# Edits to a nanobody directed at an XRE family transcriptional regulator

Target, from Limnoglobus roseus (possibly one domain of the protein): MPFSGQKMRELREEAGVDREQLANEVGSTKQYISHLENGVKKNPAFDLVERLAKALGTECTAFAADGVAEQEEPPTPKKKPRK

Starting nanobody (VHH): QVQLQESGGGLVMTGGSLRLSCAVSGRSGSYYNVAWFRQAPGKEREFVSGMRSYDGITYSADSVKDRFTISRDKTKNTVYLQMNSLKPEDTAVYYCAARVPFSSLSSWGESEFRYWGQGTQVTVSS

The site comprised the target's helical residues L11, E13, E14, A15, Q21, E25 and A53 to L56, together with loop residues G16, V17 and G57 to E59. Nanobody residues are numbered sequentially along the chain. All structures and binding outcomes here were predicted by computer, and none was measured.

In the starting design, which was the first running best, CDR3 supplied most of the interface. Its F102 lay against target V17, Q21, L22, E25 and A55, and its S103 hydrogen-bonded to E25. Nanobody V100 rested on target A15, R114 on G16, and Y31 of CDR1 on G57.

## F102N and R114G

Together, F102N and R114G in CDR3 were predicted to diminish binding. The candidate could not be placed reliably on the target, so its contacts were unknown. Asparagine put a small polar group where a ring had covered the largely nonpolar patch around target V17 and A55, while glycine removed the side chain lying over target G16. Either loss could have been responsible.

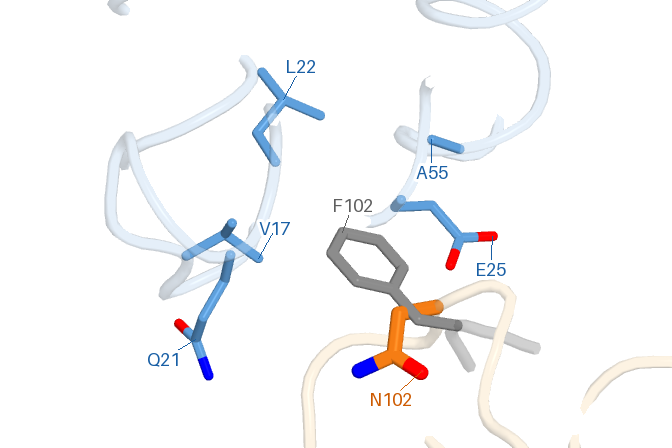
F102N near target V17, Q21, L22, E25 and A55, with the candidate laid onto the earlier pose (old side chain gray, new one orange, target residues blue). Only one of the repeated predictions is pictured each time, with dashes for its possible hydrogen bonds; some don't hold up in repeat predictions, and the text doesn't count them.

## R27I

Computed binding went down with R27I in CDR1. The arginine had only grazed target L11, E14, L56 and G57, yet no dependable binding geometry emerged without it. A long, positive side chain may suit the neighborhood of acidic E14 better than a short, branched hydrocarbon.

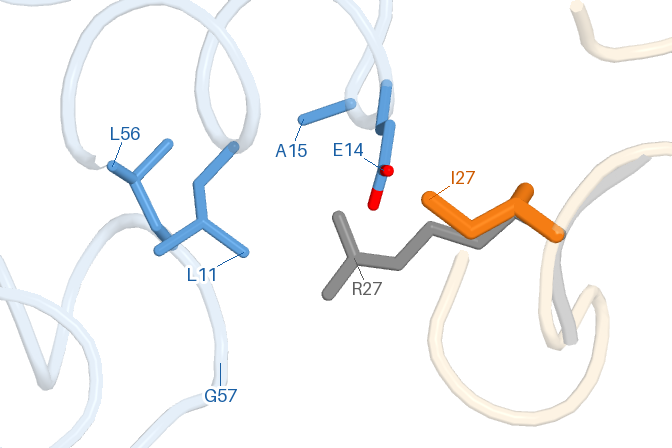
R27I near target L11, E14, A15, L56 and G57, with the candidate laid onto the earlier pose.

## F102I and S103Y

The CDR3 pair F102I and S103Y was expected to reduce affinity, and the candidate's placement was uncertain. Isoleucine kept position 102 nonpolar but branched close to the backbone. Tyrosine replaced a small serine that had bonded to target E25 through both backbone and side chain. Crowding at E25 was a plausible cause, although the effects of the two edits could not be separated.

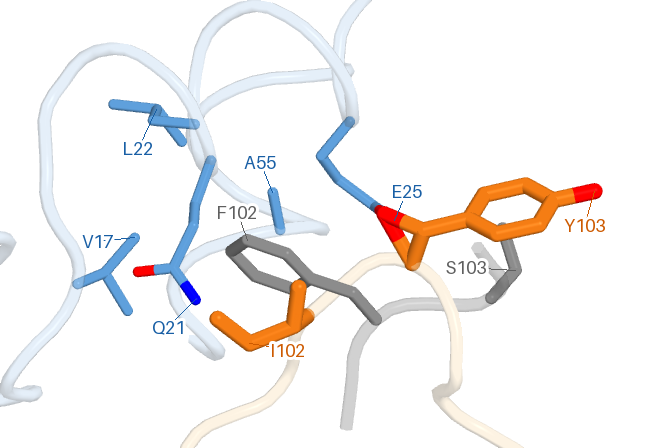
F102I and S103Y with target V17, Q21, L22, E25 and A55.

## Y31F and Y32K

Y31F with Y32K, both in CDR1, was computed to be unfavorable. The first edit removed the hydroxyl from the ring on target G57, and the second put a flexible, charged chain in place of a ring that had brushed target E14. Lysine might have complemented that glutamate, but the model found no convincing arrangement of the complex in which to examine either edit.

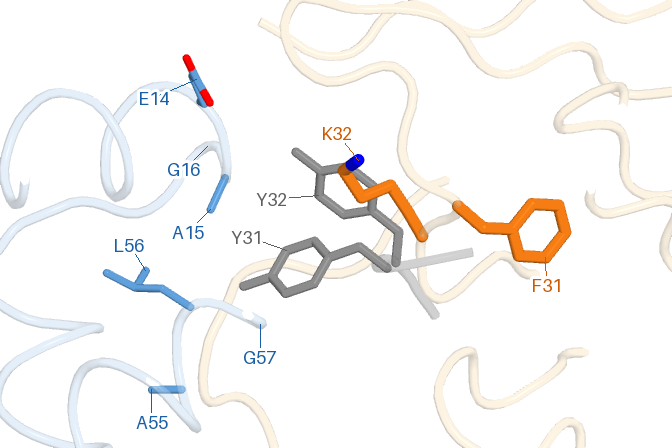
Y31F and Y32K near target E14, A15, G16, A55, L56 and G57, with the candidate laid onto the earlier pose.

## R27Y and R114V

Combining R27Y in CDR1 with R114V in CDR3 was predicted to be damaging. The arginines had sat near target E14 and on target G16, respectively, and the candidate lacking them had no well-defined position. Removing positive charge beside the acidic E13 and E14 may have been costly, though neither edit could be blamed individually.

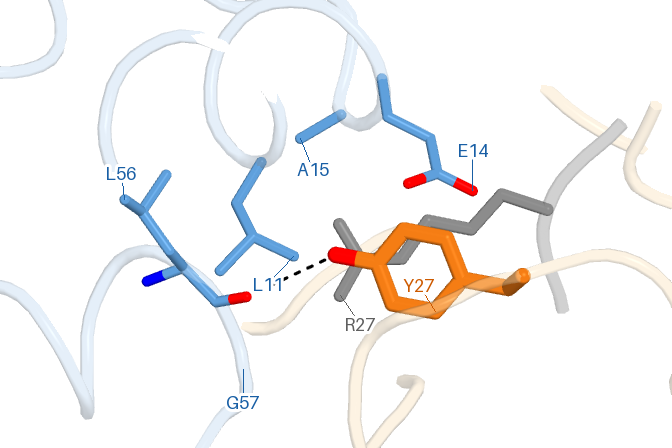
R27Y with target L11, E14, A15, L56 and G57.

## Y31H and L105Y

Y31H in CDR1 and L105Y in CDR3 were together predicted to boost binding. Where Y31 had simply rested on target G57, H31 lay against G57 and T58, formed a backbone-to-backbone hydrogen bond with G57 and hydrogen-bonded to E59. L105 had made no lasting contact, whereas Y105 hydrogen-bonded to target Q21. Nanobody Y54 also settled against target K54, and P101 against A55 and G57.

Both new side chains offered hydrogen-bonding groups to polar residues at the edges of the site, so either could have contributed. The candidate became the running best.

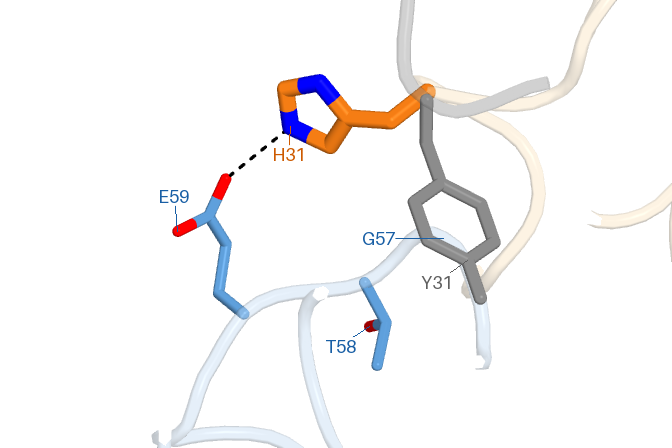
Y31H with target G57, T58 and E59, with the old binder laid onto the new pose.

## S28G

S28G in CDR1 was expected to reduce affinity sharply. The serine had only skimmed target L11, E14, L56 and G57, so its contacts did not explain why the candidate could no longer be positioned with confidence. Glycine allows more backbone conformations and may have loosened the loop carrying R27 and H31.

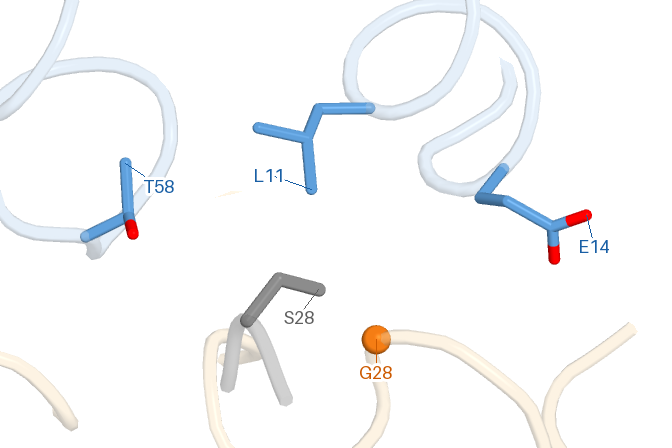
S28G with target L11, E14 and T58.

## F102L

With F102L in CDR3, computed binding went up. Leucine retained the phenylalanine's contacts with target V17, E25 and A55 but not, in this candidate, those with Q21 and L22. Elsewhere, nanobody Y32 drew away from target G57, P101 from A55 and Y115 from E14.

The gain therefore did not come from added contacts. A smaller nonpolar side chain may simply have fitted the patch more comfortably. F102L was carried forward.

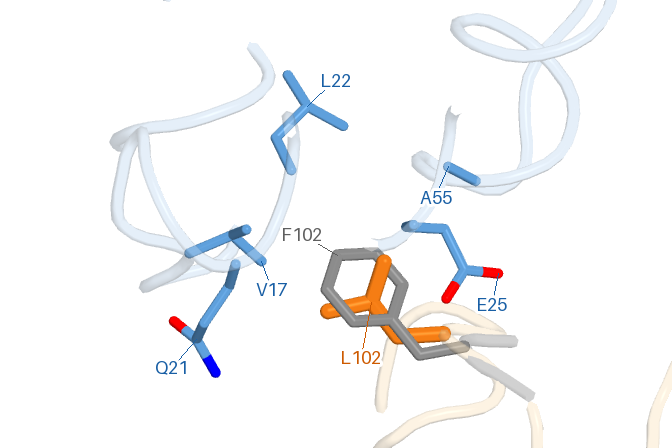
F102L with target V17, Q21, L22, E25 and A55.

## Y32L and E112Q

The pairing of Y32L in CDR1 and E112Q in CDR3 was predicted to be advantageous. Y32 had by then no persistent contact, and L32 only grazed target G57. Position 112 stayed clear of the target before and after.

The larger changes were in neighboring residues. Nanobody R27 gained a hydrogen bond to the backbone of target L56, and H31 leaned on T58 and E59 while giving up its backbone bond to G57. Nanobody P101 left G57, and Y115 lost a bond to the backbone of target E14. Leucine may have reseated CDR1, and glutamine may have eased repulsion from an acidic site. Both edits entered the running best.

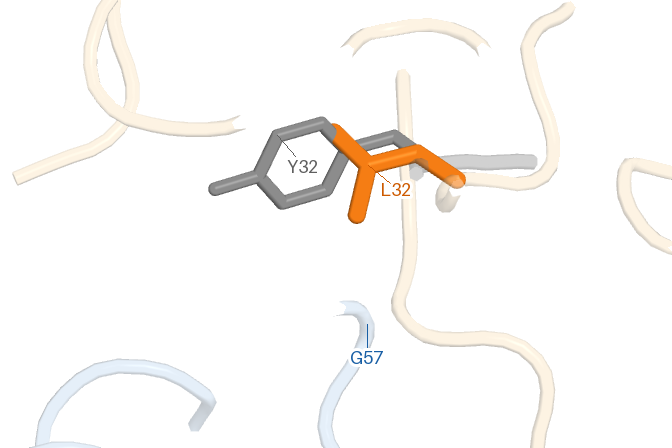
Y32L with target G57.

## Y54D

Y54D in CDR2 was predicted to be tolerated, with essentially no change in binding. The tyrosine had lain against target K54, which the shorter aspartate scarcely reached. Either that contact contributed little or attraction between opposite charges offset its loss. The running best kept Y54.

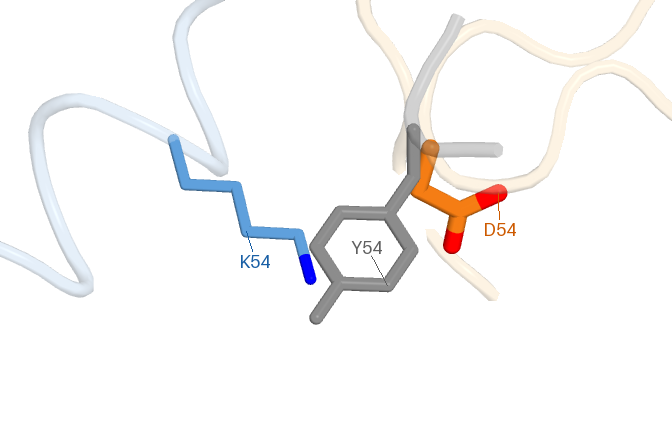
Y54D with target K54.

## L102H

Computed binding fell steeply with L102H in CDR3. Leucine had been seated on target V17, E25 and A55, whereas the histidine candidate had no trustworthy placement. Burying a polar ring against valine and alanine probably carried a cost that nearby E25 could not repay.

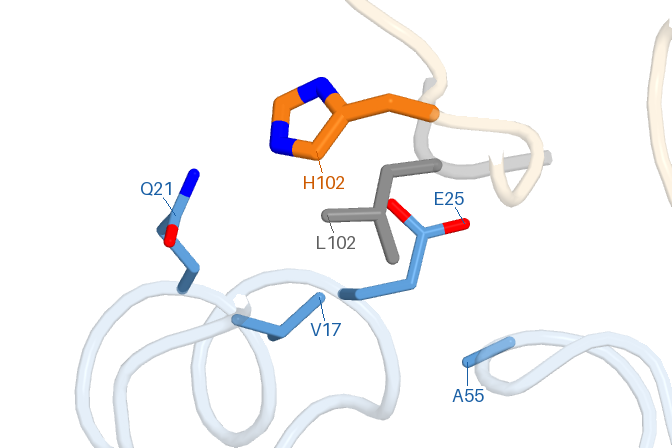
L102H near target V17, Q21, E25 and A55, with the candidate laid onto the earlier pose.

## L32A

Shortening CDR1's L32 to alanine (L32A) was computed to be highly unfavorable. Besides the leucine's faint contact with target G57, the candidate lost the hydrogen bonds from nanobody R27 to the L56 backbone and from Y115 to E14, as well as H31's packing on E59. These wider effects suggested that bulk at position 32 supported the residues that did reach the target.

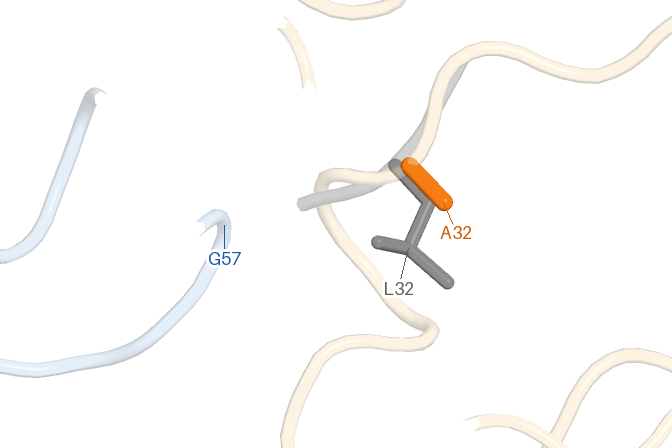
L32A with target G57.

## R52N

R52N in CDR2 left expected affinity about the same. Neither residue made a sustained contact with the target, and this positive charge appeared dispensable. The edit was not retained.

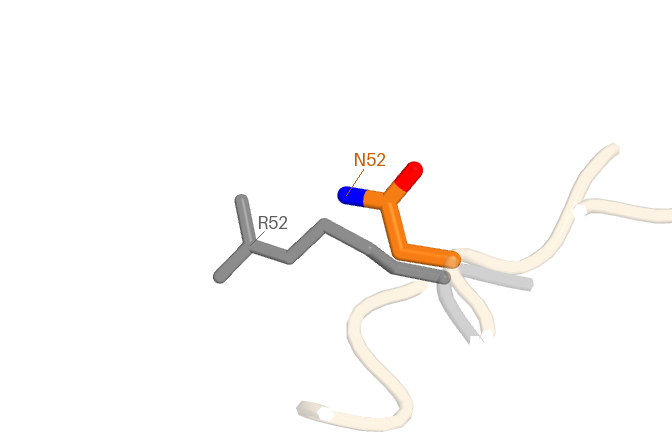
R52N, with no target residue close enough to be drawn.

## L102Y

L102Y in CDR3 was predicted to diminish binding greatly. The leucine's seat on target V17, E25 and A55 gave way to an unresolved binding arrangement. Phenylalanine had been accommodated here in earlier designs, so the ring alone was an unlikely explanation. The hydroxyl may have made the side chain too long or too polar.

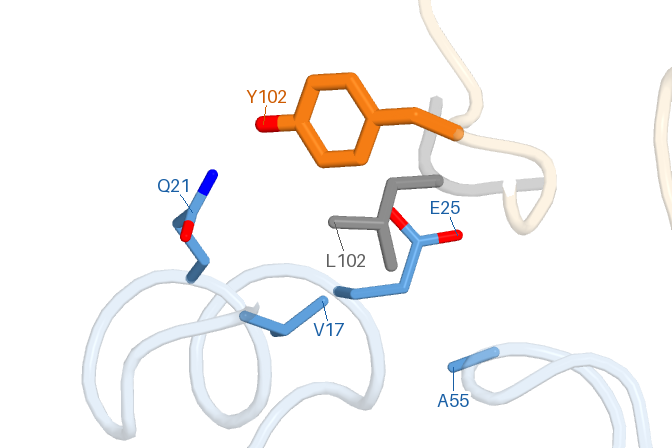
L102Y near target V17, Q21, E25 and A55, with the candidate laid onto the earlier pose.

## S53A

S53A in CDR2 was expected to enhance affinity. Neither serine nor alanine engaged the target steadily, and the only interface change was that nanobody H31 no longer rested on target T58. The contacts did not account for the gain, which may have reflected a change in loop conformation. The edit joined the running best.

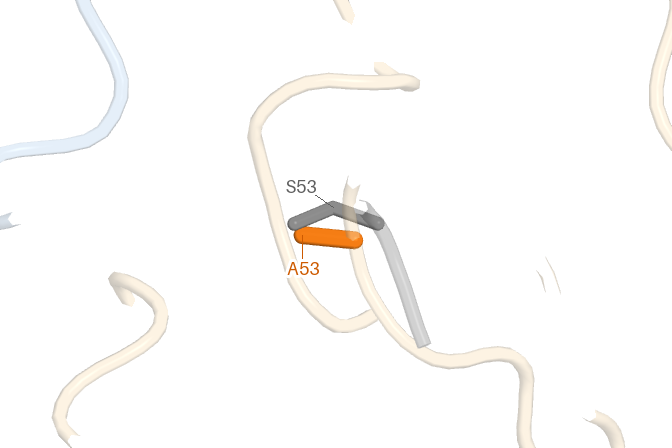
S53A, with no target residue close enough to be drawn.

## Y105R

The CDR3 edit Y105R was predicted to be severely damaging. By this stage the tyrosine lay only lightly against target G16, V17 and Q21, and arginine kept none of these contacts. Nanobody L102 also lost a contact with Q21 that it had regained, although P101 returned to target A55. A flexible, charged side chain may have disturbed the loop around L102, and positive charge evidently did not help everywhere near this acidic site.

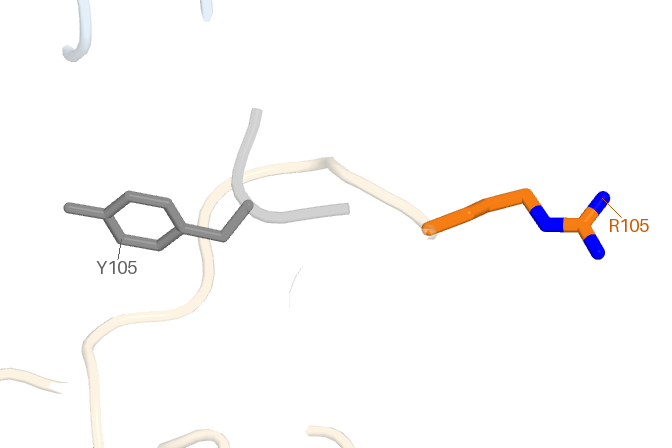
Y105R, with the old binder laid onto the new pose and no target residue close enough to be drawn.

## The best design

The best design overall carried Y31H, Y32L, S53A, F102L, L105Y and E112Q. Its predicted binding was far better than that of the starting nanobody, and its interface was modelled with confidence.

Final nanobody: QVQLQESGGGLVMTGGSLRLSCAVSGRSGSHLNVAWFRQAPGKEREFVSGMRAYDGITYSADSVKDRFTISRDKTKNTVYLQMNSLKPEDTAVYYCAARVPLSSYSSWGESQFRYWGQGTQVTVSS

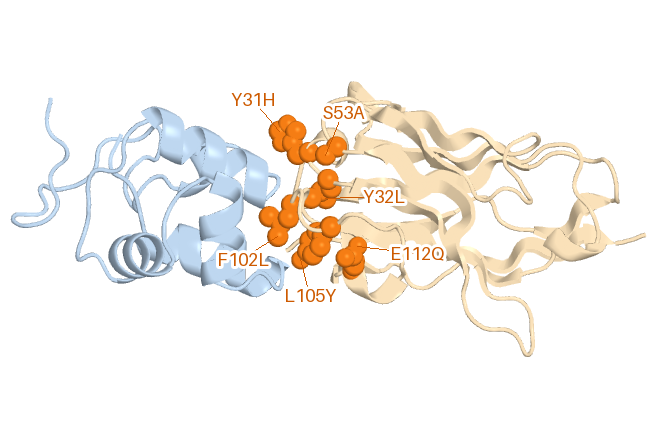
The whole final complex, with the target pale blue, the nanobody pale orange and side chains differing from the start as orange spheres.

## What the predictions favored at this site

At the center, the predictions favored a medium-sized nonpolar side chain at nanobody position 102, covering target V17, Q21, E25 and A55. Leucine did better there than phenylalanine, and far better than histidine or tyrosine. Beside it, S103 hydrogen-bonded to target E25 and V100 lay on A15 and L56, although neither was varied alone.

The acidic end of the site was met by arginines. Nanobody R27 formed a salt bridge with target E14, bonded to the L56 backbone and lay across G57 and T58. R114 bonded to the backbones of target E13 and E14 and covered A15 and G16, with Y115 also resting on E14. Every candidate lacking either arginine had lower computed binding, though only R27 was replaced on its own.

At the margins, the predictions favored histidine at 31, on target G57, and tyrosine at 105, introduced as a pair. They also favored alanine at 53 and, together with L32, glutamine at 112. Positions 52 and 54 each tolerated the one substitution tried. The changes to avoid were polar rings at 102, loss of R27, glycine at 28, alanine at 32 and arginine at 105. The last three showed that residues making only slight contact with the target could still matter greatly to predicted binding.